User: How does this antibody Fv sit on its target, a GNAT family acetyltransferase from Brevibacterium?

Target: MLRPFLAQTVNWSIDSPPLSDAQIAADDVLAGYLDGWGRPGDTGVVILDEEEQAVGAAWVRLPHDGWRGLGWAGDQIPELRIAVDPAAQGNGYGTHLLRAVLDLLRLSGRGSVSLAVHELNTAGEFFAANGFVIAGREGGADILLRSI

Starting design: VH: DVQLQESGPSLVKPSQTLSLTCSVTGDSITNRVWSWIRKFPGNRLEYMGFVVSEEDAFYNPSLKSRISITRDTSKNQYYLDLNSVTTEDTATYYCANAQGEYWGQGTLVTVSA VL: DIVLTQSPATLSVTPGNSVSLSCRASQSVSYLLHWYQQKSHESPRLLIKYVSTLESGIPSRFSGSGSGTDFTLSINSVETEDFGMYFCQQHFQFIPTFGGGTKLEIK

The predicted pose of the binder on its target:
């Protein structure tokens, strides 16, 4: 269910050759965002359009078993991935997804969340408008943090 | 209109704990990331750390064994505790949001016998 | 730690002239470089974020440039209210560091 949206978060730039599903699965860092889904701390939401088609998703995962995501900020801080289909963008779905996953995190007792955004990715403006701050930079990506 | 105000002692004896409060008005403390910064005599600025939640805070490695930054959402305040102070901790202490958009007025703390 | 070296330490200028303040990082900080002003008895004030973006309310005579390790704050036609301390700050690391500052003073 979430694999197409993971691919969208990886292949955010139309100016770069996309990674295939097989290439994503072979990359331990990228694959770790979904591999073995159902661990403690895993939660996510999918948003549907008026035709009840899945047009976006947001999910979080804690670091586990030596795995760290691109946006790691600490072993107790869940890392977020979020995507909306390009054709569905501009309809507020990203804001709804973020609000919903933040509510789930709050209900589960989490106080913060992180994510990675490539410095050239204009989605960084969306996150800044929604209370995320740049906390540093690793491997070509900005690491963003948000209080919940 | 976000406003920050430091409060706490202006004089602390060596080996004691320096404890400061930042009171935030005009926004909920849960909406931002909050920091403590100090300015030594001679105009050197040091970023001490920031707090994201009750569980998550990040500290300057030079202070990590002595520093704690915490928040209290019910009072809309966050705090600095700096243990085992010496005269070298004499500085003006500022609270600010992590991006540096809003600053308190600063409070001078002198560490002296 | 990333060390930021500002030069000159003190810069004396007659109002109306233009100046440039230098900040050099010990390693690349990418675009995560900010500039602050602090006048006597005031709190620091964010002037420029991300190398070249003016903070809201900052006069257009301030500008920033540079990349990687070398950064410049420029003040076109210095006014009397501009005298004070100027600091660069990197946020490439989770805990930012500041430069040692440049004092801008009347000649």

Model: It lies across the target's strands and neighbouring loops. Binder residues carry H: or L: for heavy or light chain, target residues have no prefix, and numbering is sequential along each chain. CDR-H2 covers I77, S112, L145 and S147, while the light chain covers I134 through R137 and hydrogen-bonds to E119 and D142. All structures are model-generated, and binding effects are predicted from them rather than measured.

User: Take that as the template, the best design so far. Does H:S53D bind better or worse?

Model: Far worse; predicted binding drops sharply. H:S53 in CDR-H2 rests against G111, and the variant has no reliable pose. A larger, charged side chain may fit poorly so near the target's backbone.

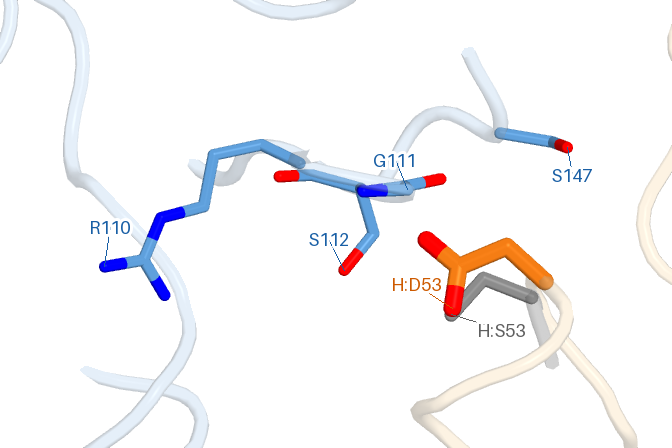
H:S53D overlaid on the template's pose near G111 and S112, with the old side chain gray, the new one orange and target residues blue. Here and below, any dashes link polar atoms that lie close in one sampled model; the discussion ignores those that don't recur across predictions.

User: Does the variant with H:F58R, L:Y31S and L:F94H lose affinity?

Model: Yes, much predicted affinity is lost, and no clear pose emerges. H:F58 covers A73, I77 and L145, L:Y31 hydrogen-bonds to D142, and L:F94 lies against A73, A135, G136 and I143. Polar replacements for the phenylalanines probably suit that nonpolar surface badly, though no edit is isolated.

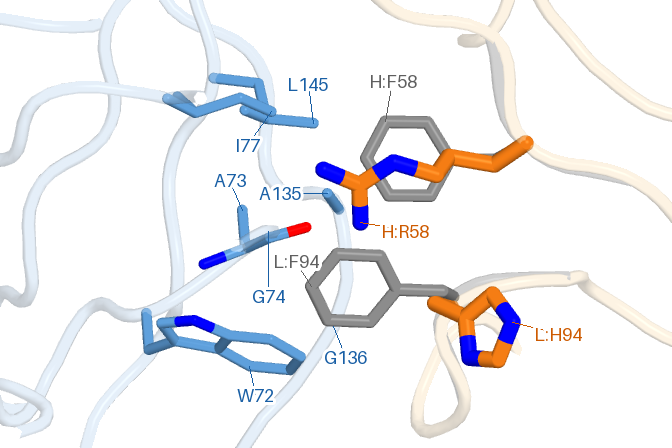
L:F94H and H:F58R overlaid on the template's pose near A73, I77, A135 and L145.

User: Rate H:T30W, L:Y50L and L:F94V together.

Model: Very harmful, the prediction says. In the template, H:T30 makes a backbone hydrogen bond with S147, L:Y50 leans on I134, and L:F94 covers the patch around A135. The variant cannot be placed confidently; losing two rings or adding tryptophan's bulk could be responsible.

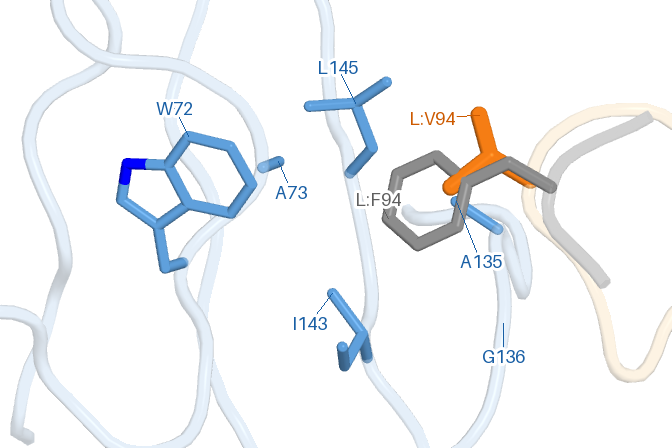
L:F94V with target A73, A135, G136 and I143.

User: Is L:S30R something I'd regret ordering?

Model: Probably; modelled binding gets much worse. L:S30 in CDR-L1 hydrogen-bonds to E119 and sits against R137. Arginine yields no dependable pose, perhaps because it crowds this spot and brings positive charge beside R137.

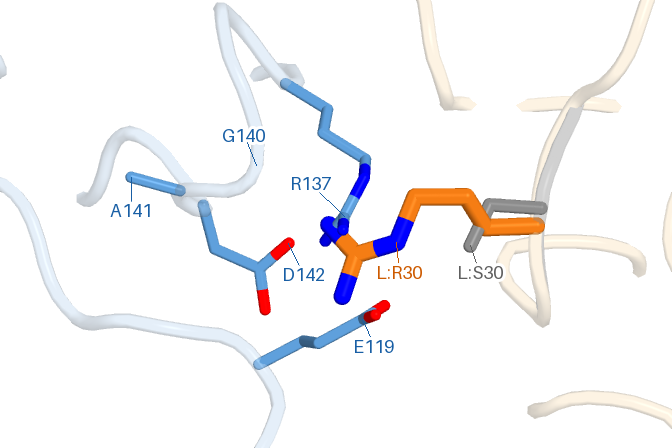
L:S30R overlaid on the template's pose near E119, R137 and D142.

User: Is binding better or worse with H:Q99I, L:Y50L and L:H91Y?

Model: Worse; computed binding falls steeply. H:Q99 contacts V133, L:Y50 contacts I134, and L:H91 grazes I134 through G136. All three edits reshape the surface facing one strand, but without a trustworthy pose their effects cannot be separated.

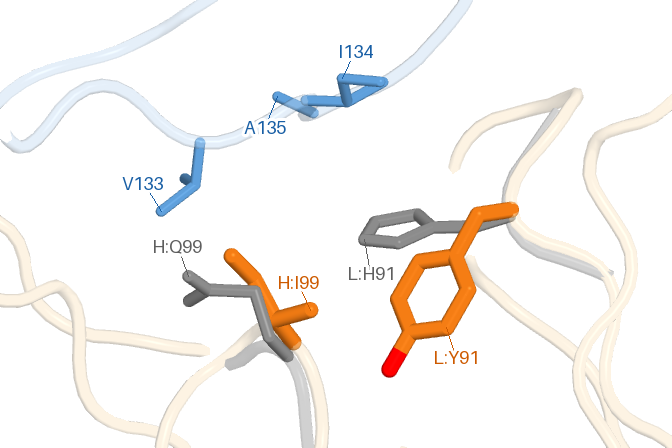
H:Q99I and L:H91Y overlaid on the template's pose beside V133, I134 and A135.

User: Does L:H91N lose affinity?

Model: No, it gains predicted affinity. Where histidine only brushes the strand, asparagine in CDR-L3 hydrogen-bonds to the backbone of I134. Its compact amide seems better placed to meet that backbone. This variant becomes the template.

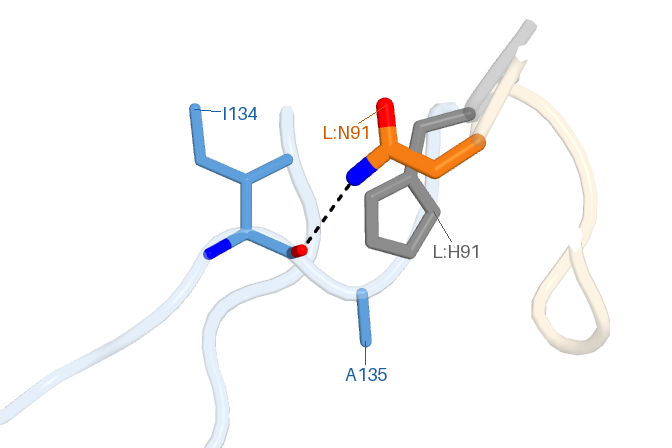
L:H91N beside target I134 and A135.

User: How would you rate H:E55R?

Model: Most likely neutral, by prediction. H:E55 in CDR-H2 has no lasting contact, and arginine comes near the similarly charged R110 without finding a favorable partner. The template stays.

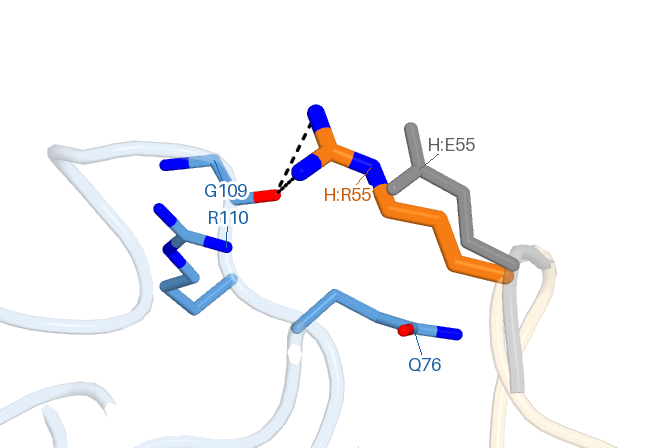
H:E55R near target Q76, G109 and R110.

User: Would I regret ordering H:F50P, H:F58N and L:F92V together?

Model: Probably; expected binding is far weaker, with no settled pose. Both heavy-chain rings press on L145, while L:F92 lies against R137 and pairs with its backbone. Removing three rings plausibly strips away packing, and proline may also distort CDR-H2.

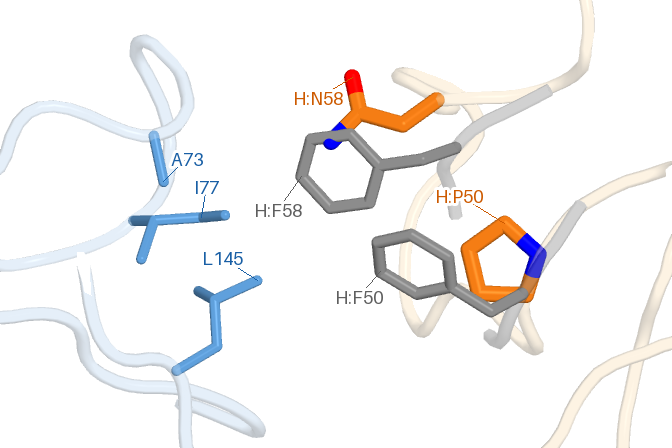
H:F58N and H:F50P overlaid on the template's pose near A73, I77 and L145.

User: How does the variant with H:V52I, H:F58I and L:F92Y compare with the template?

Model: It is predicted to bind much worse. H:I52 keeps valine's contacts with S112 and S147 and adds L145, and L:Y92 preserves the R137 interactions. H:I58, however, loses I77 and only skims A73 and L145. That lost packing may contribute, but the other edits could too.

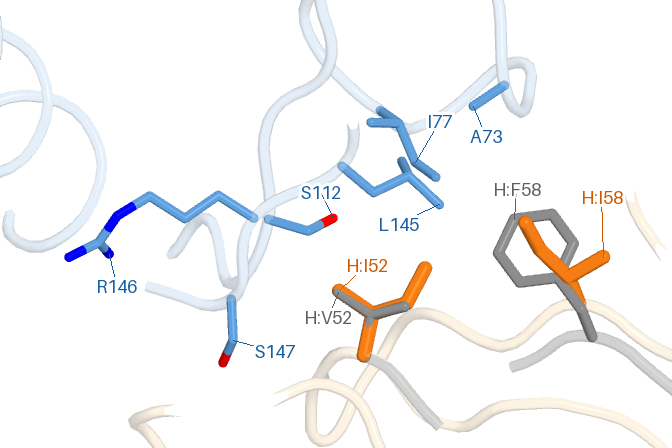
H:V52I and H:F58I with target A73, I77, S112, L145 and S147.

User: Does H:V52I alone lose affinity?

Model: Yes, the predicted loss is large. H:V52 nestles against S112 and S147, with a backbone hydrogen bond to S147, and this variant finds no convincing pose. Space may be tight, although isoleucine is accommodated in the preceding combination, so the contacts don't fully explain it.

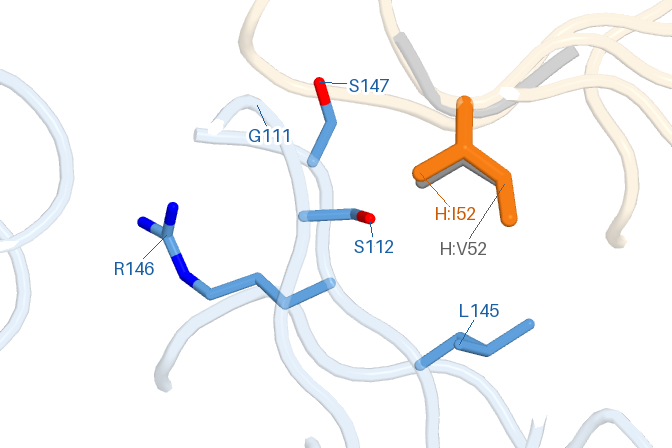
H:V52I overlaid on the template's pose near S112, L145 and S147.

User: Rate H:A98L for binding.

Model: Beneficial, according to the prediction. H:A98 in CDR-H3 makes no consistent contact, whereas leucine just reaches V133, I134 and A135. Even light coverage of this hydrophobic stretch may help. The edit joins L:H91N in the template.

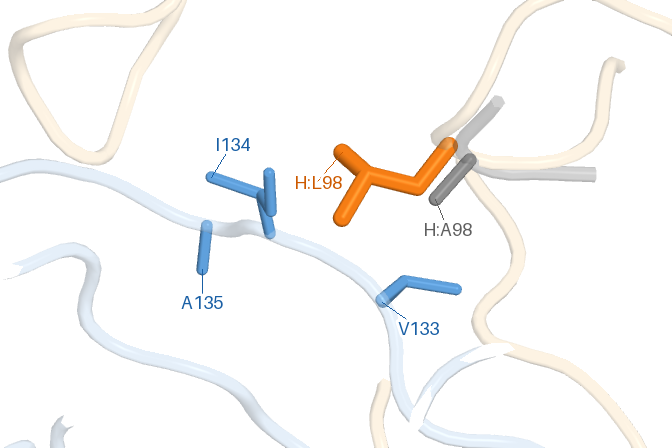
H:A98L beside target V133, I134 and A135.

User: Would I regret H:E55R on this template?

Model: Not really; predicted binding is about unchanged. Glutamate now grazes G109 and arginine holds no stable contact, so little seems at stake. The edit is not carried forward.

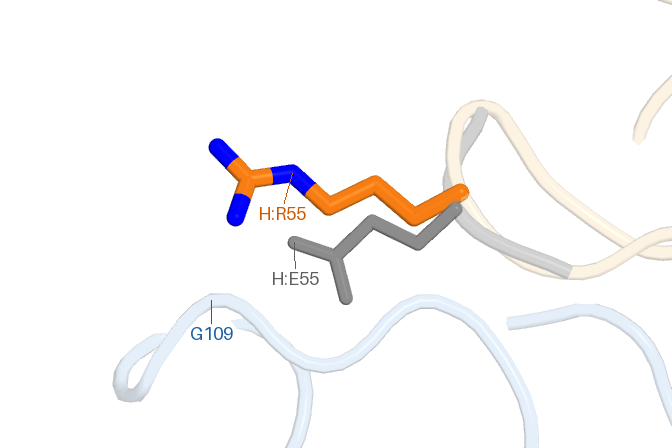
H:E55R near target G109.

User: Does H:L98F bind better or worse?

Model: Neither; it is computed to be about the same. The ring turns leucine's light touch into packing against V133 and A135, while L:F94 gains a backbone-to-backbone hydrogen bond with A135 and loses its G136 contact. These shifts may offset each other. The template keeps leucine.

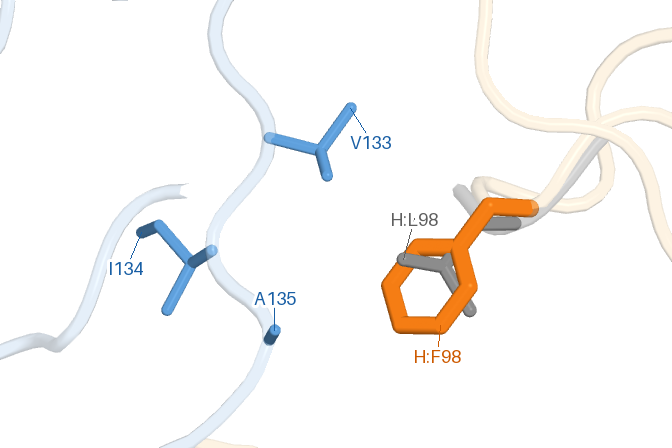
H:L98F beside target V133, I134 and A135.

User: Does H:V52S cost affinity?

Model: Yes, a great deal in the prediction, and the pose becomes uncertain. Serine is smaller and more polar than the valine lying against S112 and S147. Since isoleucine also fares badly, this site appears to need valine's particular size and shape.

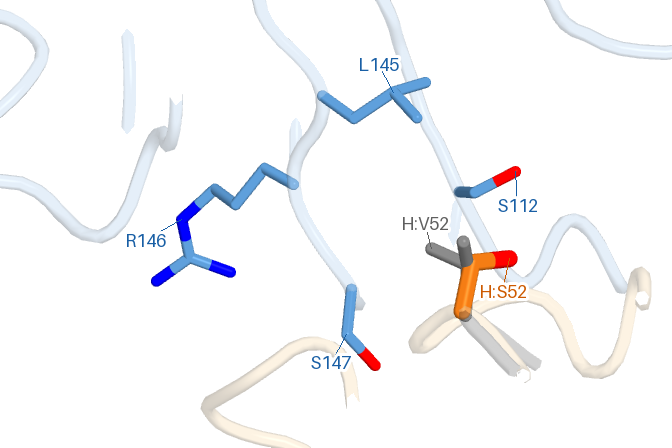
H:V52S overlaid on the template's pose near S112, L145 and S147.

User: Rate the combination of H:V33L, H:E55R and H:L98F.

Model: It is expected to be beneficial. In CDR-H1, H:L33 contacts L145 where valine contacts V133, and H:F98 settles against V133 and A135, which leucine only grazes. H:R55 turns a glancing contact with G109 into a hydrogen bond to its backbone, despite R110 nearby. L:F94 again trades G136 for a backbone bond with A135, but now L:L32 picks up G136.

H:E55R and H:L98F are each neutral alone, and H:V33L is not isolated, so the gain could come from that edit or from cooperation. All three enter the template.

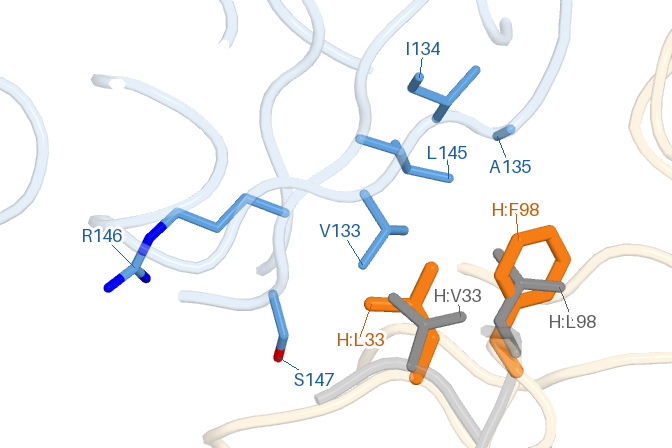
H:L98F and H:V33L with target V133, A135 and L145.

User: Is H:D56N an edit I'd regret?

Model: Probably; predicted binding gets worse. Both side chains at this CDR-H2 position touch I77 and hydrogen-bond to S112, so the contacts don't explain the drop. Aspartate's charge may matter, and the template retains it.

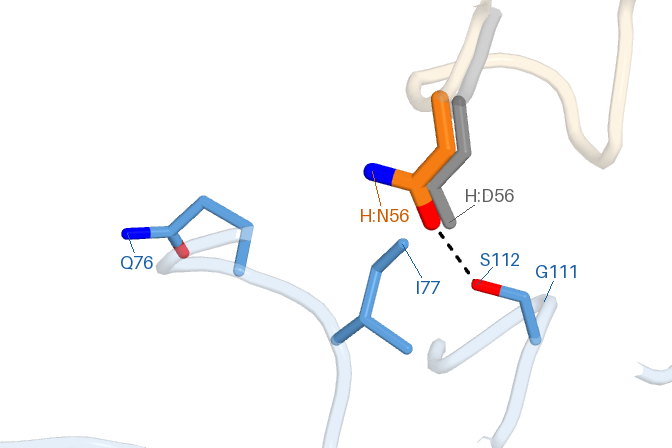
H:D56N near target I77 and S112.

User: Is binding better or worse with H:D56N, H:F58Y and L:F92N?

Model: Neither; modelled binding is about the same. H:N56 keeps aspartate's contacts. H:Y58 still covers L145 but exchanges packing on A73 and I77 for a hydrogen bond to A73's backbone. L:N92 keeps the backbone pairing with R137 while losing the ring's packing. Together, the latter two edits seem to offset H:D56N. The template stays.

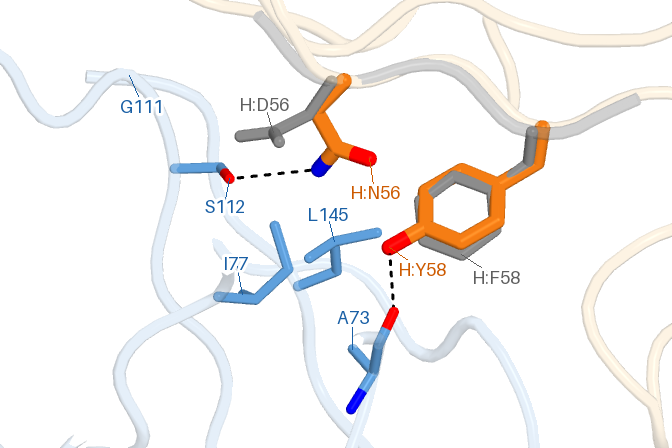
H:F58Y and H:D56N with target A73, I77, S112 and L145.

User: Which design is best overall?

Model: The one carrying H:V33L, H:E55R, H:A98F and L:H91N. Its interface is confidently modelled, and its predicted binding is far better than the starting design's.

Final design: VH: DVQLQESGPSLVKPSQTLSLTCSVTGDSITNRLWSWIRKFPGNRLEYMGFVVSERDAFYNPSLKSRISITRDTSKNQYYLDLNSVTTEDTATYYCANFQGEYWGQGTLVTVSA VL: DIVLTQSPATLSVTPGNSVSLSCRASQSVSYLLHWYQQKSHESPRLLIKYVSTLESGIPSRFSGSGSGTDFTLSINSVETEDFGMYFCQQNFQFIPTFGGGTKLEIK

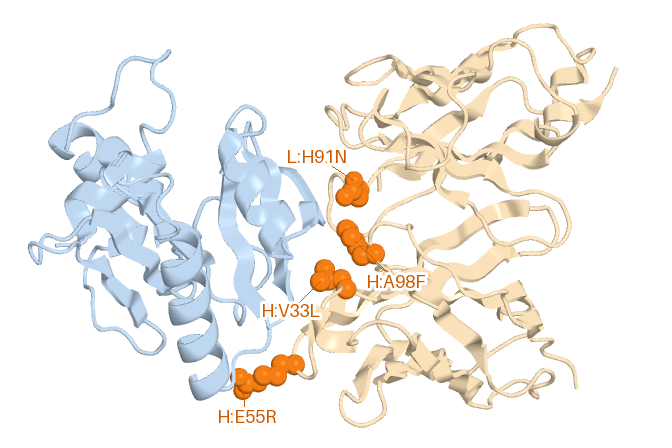
The whole final complex, with the target pale blue, the binder pale orange and side chains that differ from the start as orange spheres.

User: What does this target want from a binder?

Model: The predictions favor hydrophobic cover over its strands, combined with hydrogen bonds to its backbone. H:L33, H:F50 and an aromatic ring at H:58 gather around L145, a large nonpolar residue at H:98 faces V133 and A135, and L:F94 spans A73, A135 and I143. A compact amide at L:91 meets the I134 backbone, while the backbones of L:F94 and L:F92 pair with A135 and R137.

They also favor keeping valine at H:52, small serines at H:53 and L:30, and aspartate at H:56 when its neighbours are unchanged. They argue against resizing H:V52, putting larger charged residues in place of those serines, or stripping several interface rings at once, although the evidence for each ring comes only from combined edits.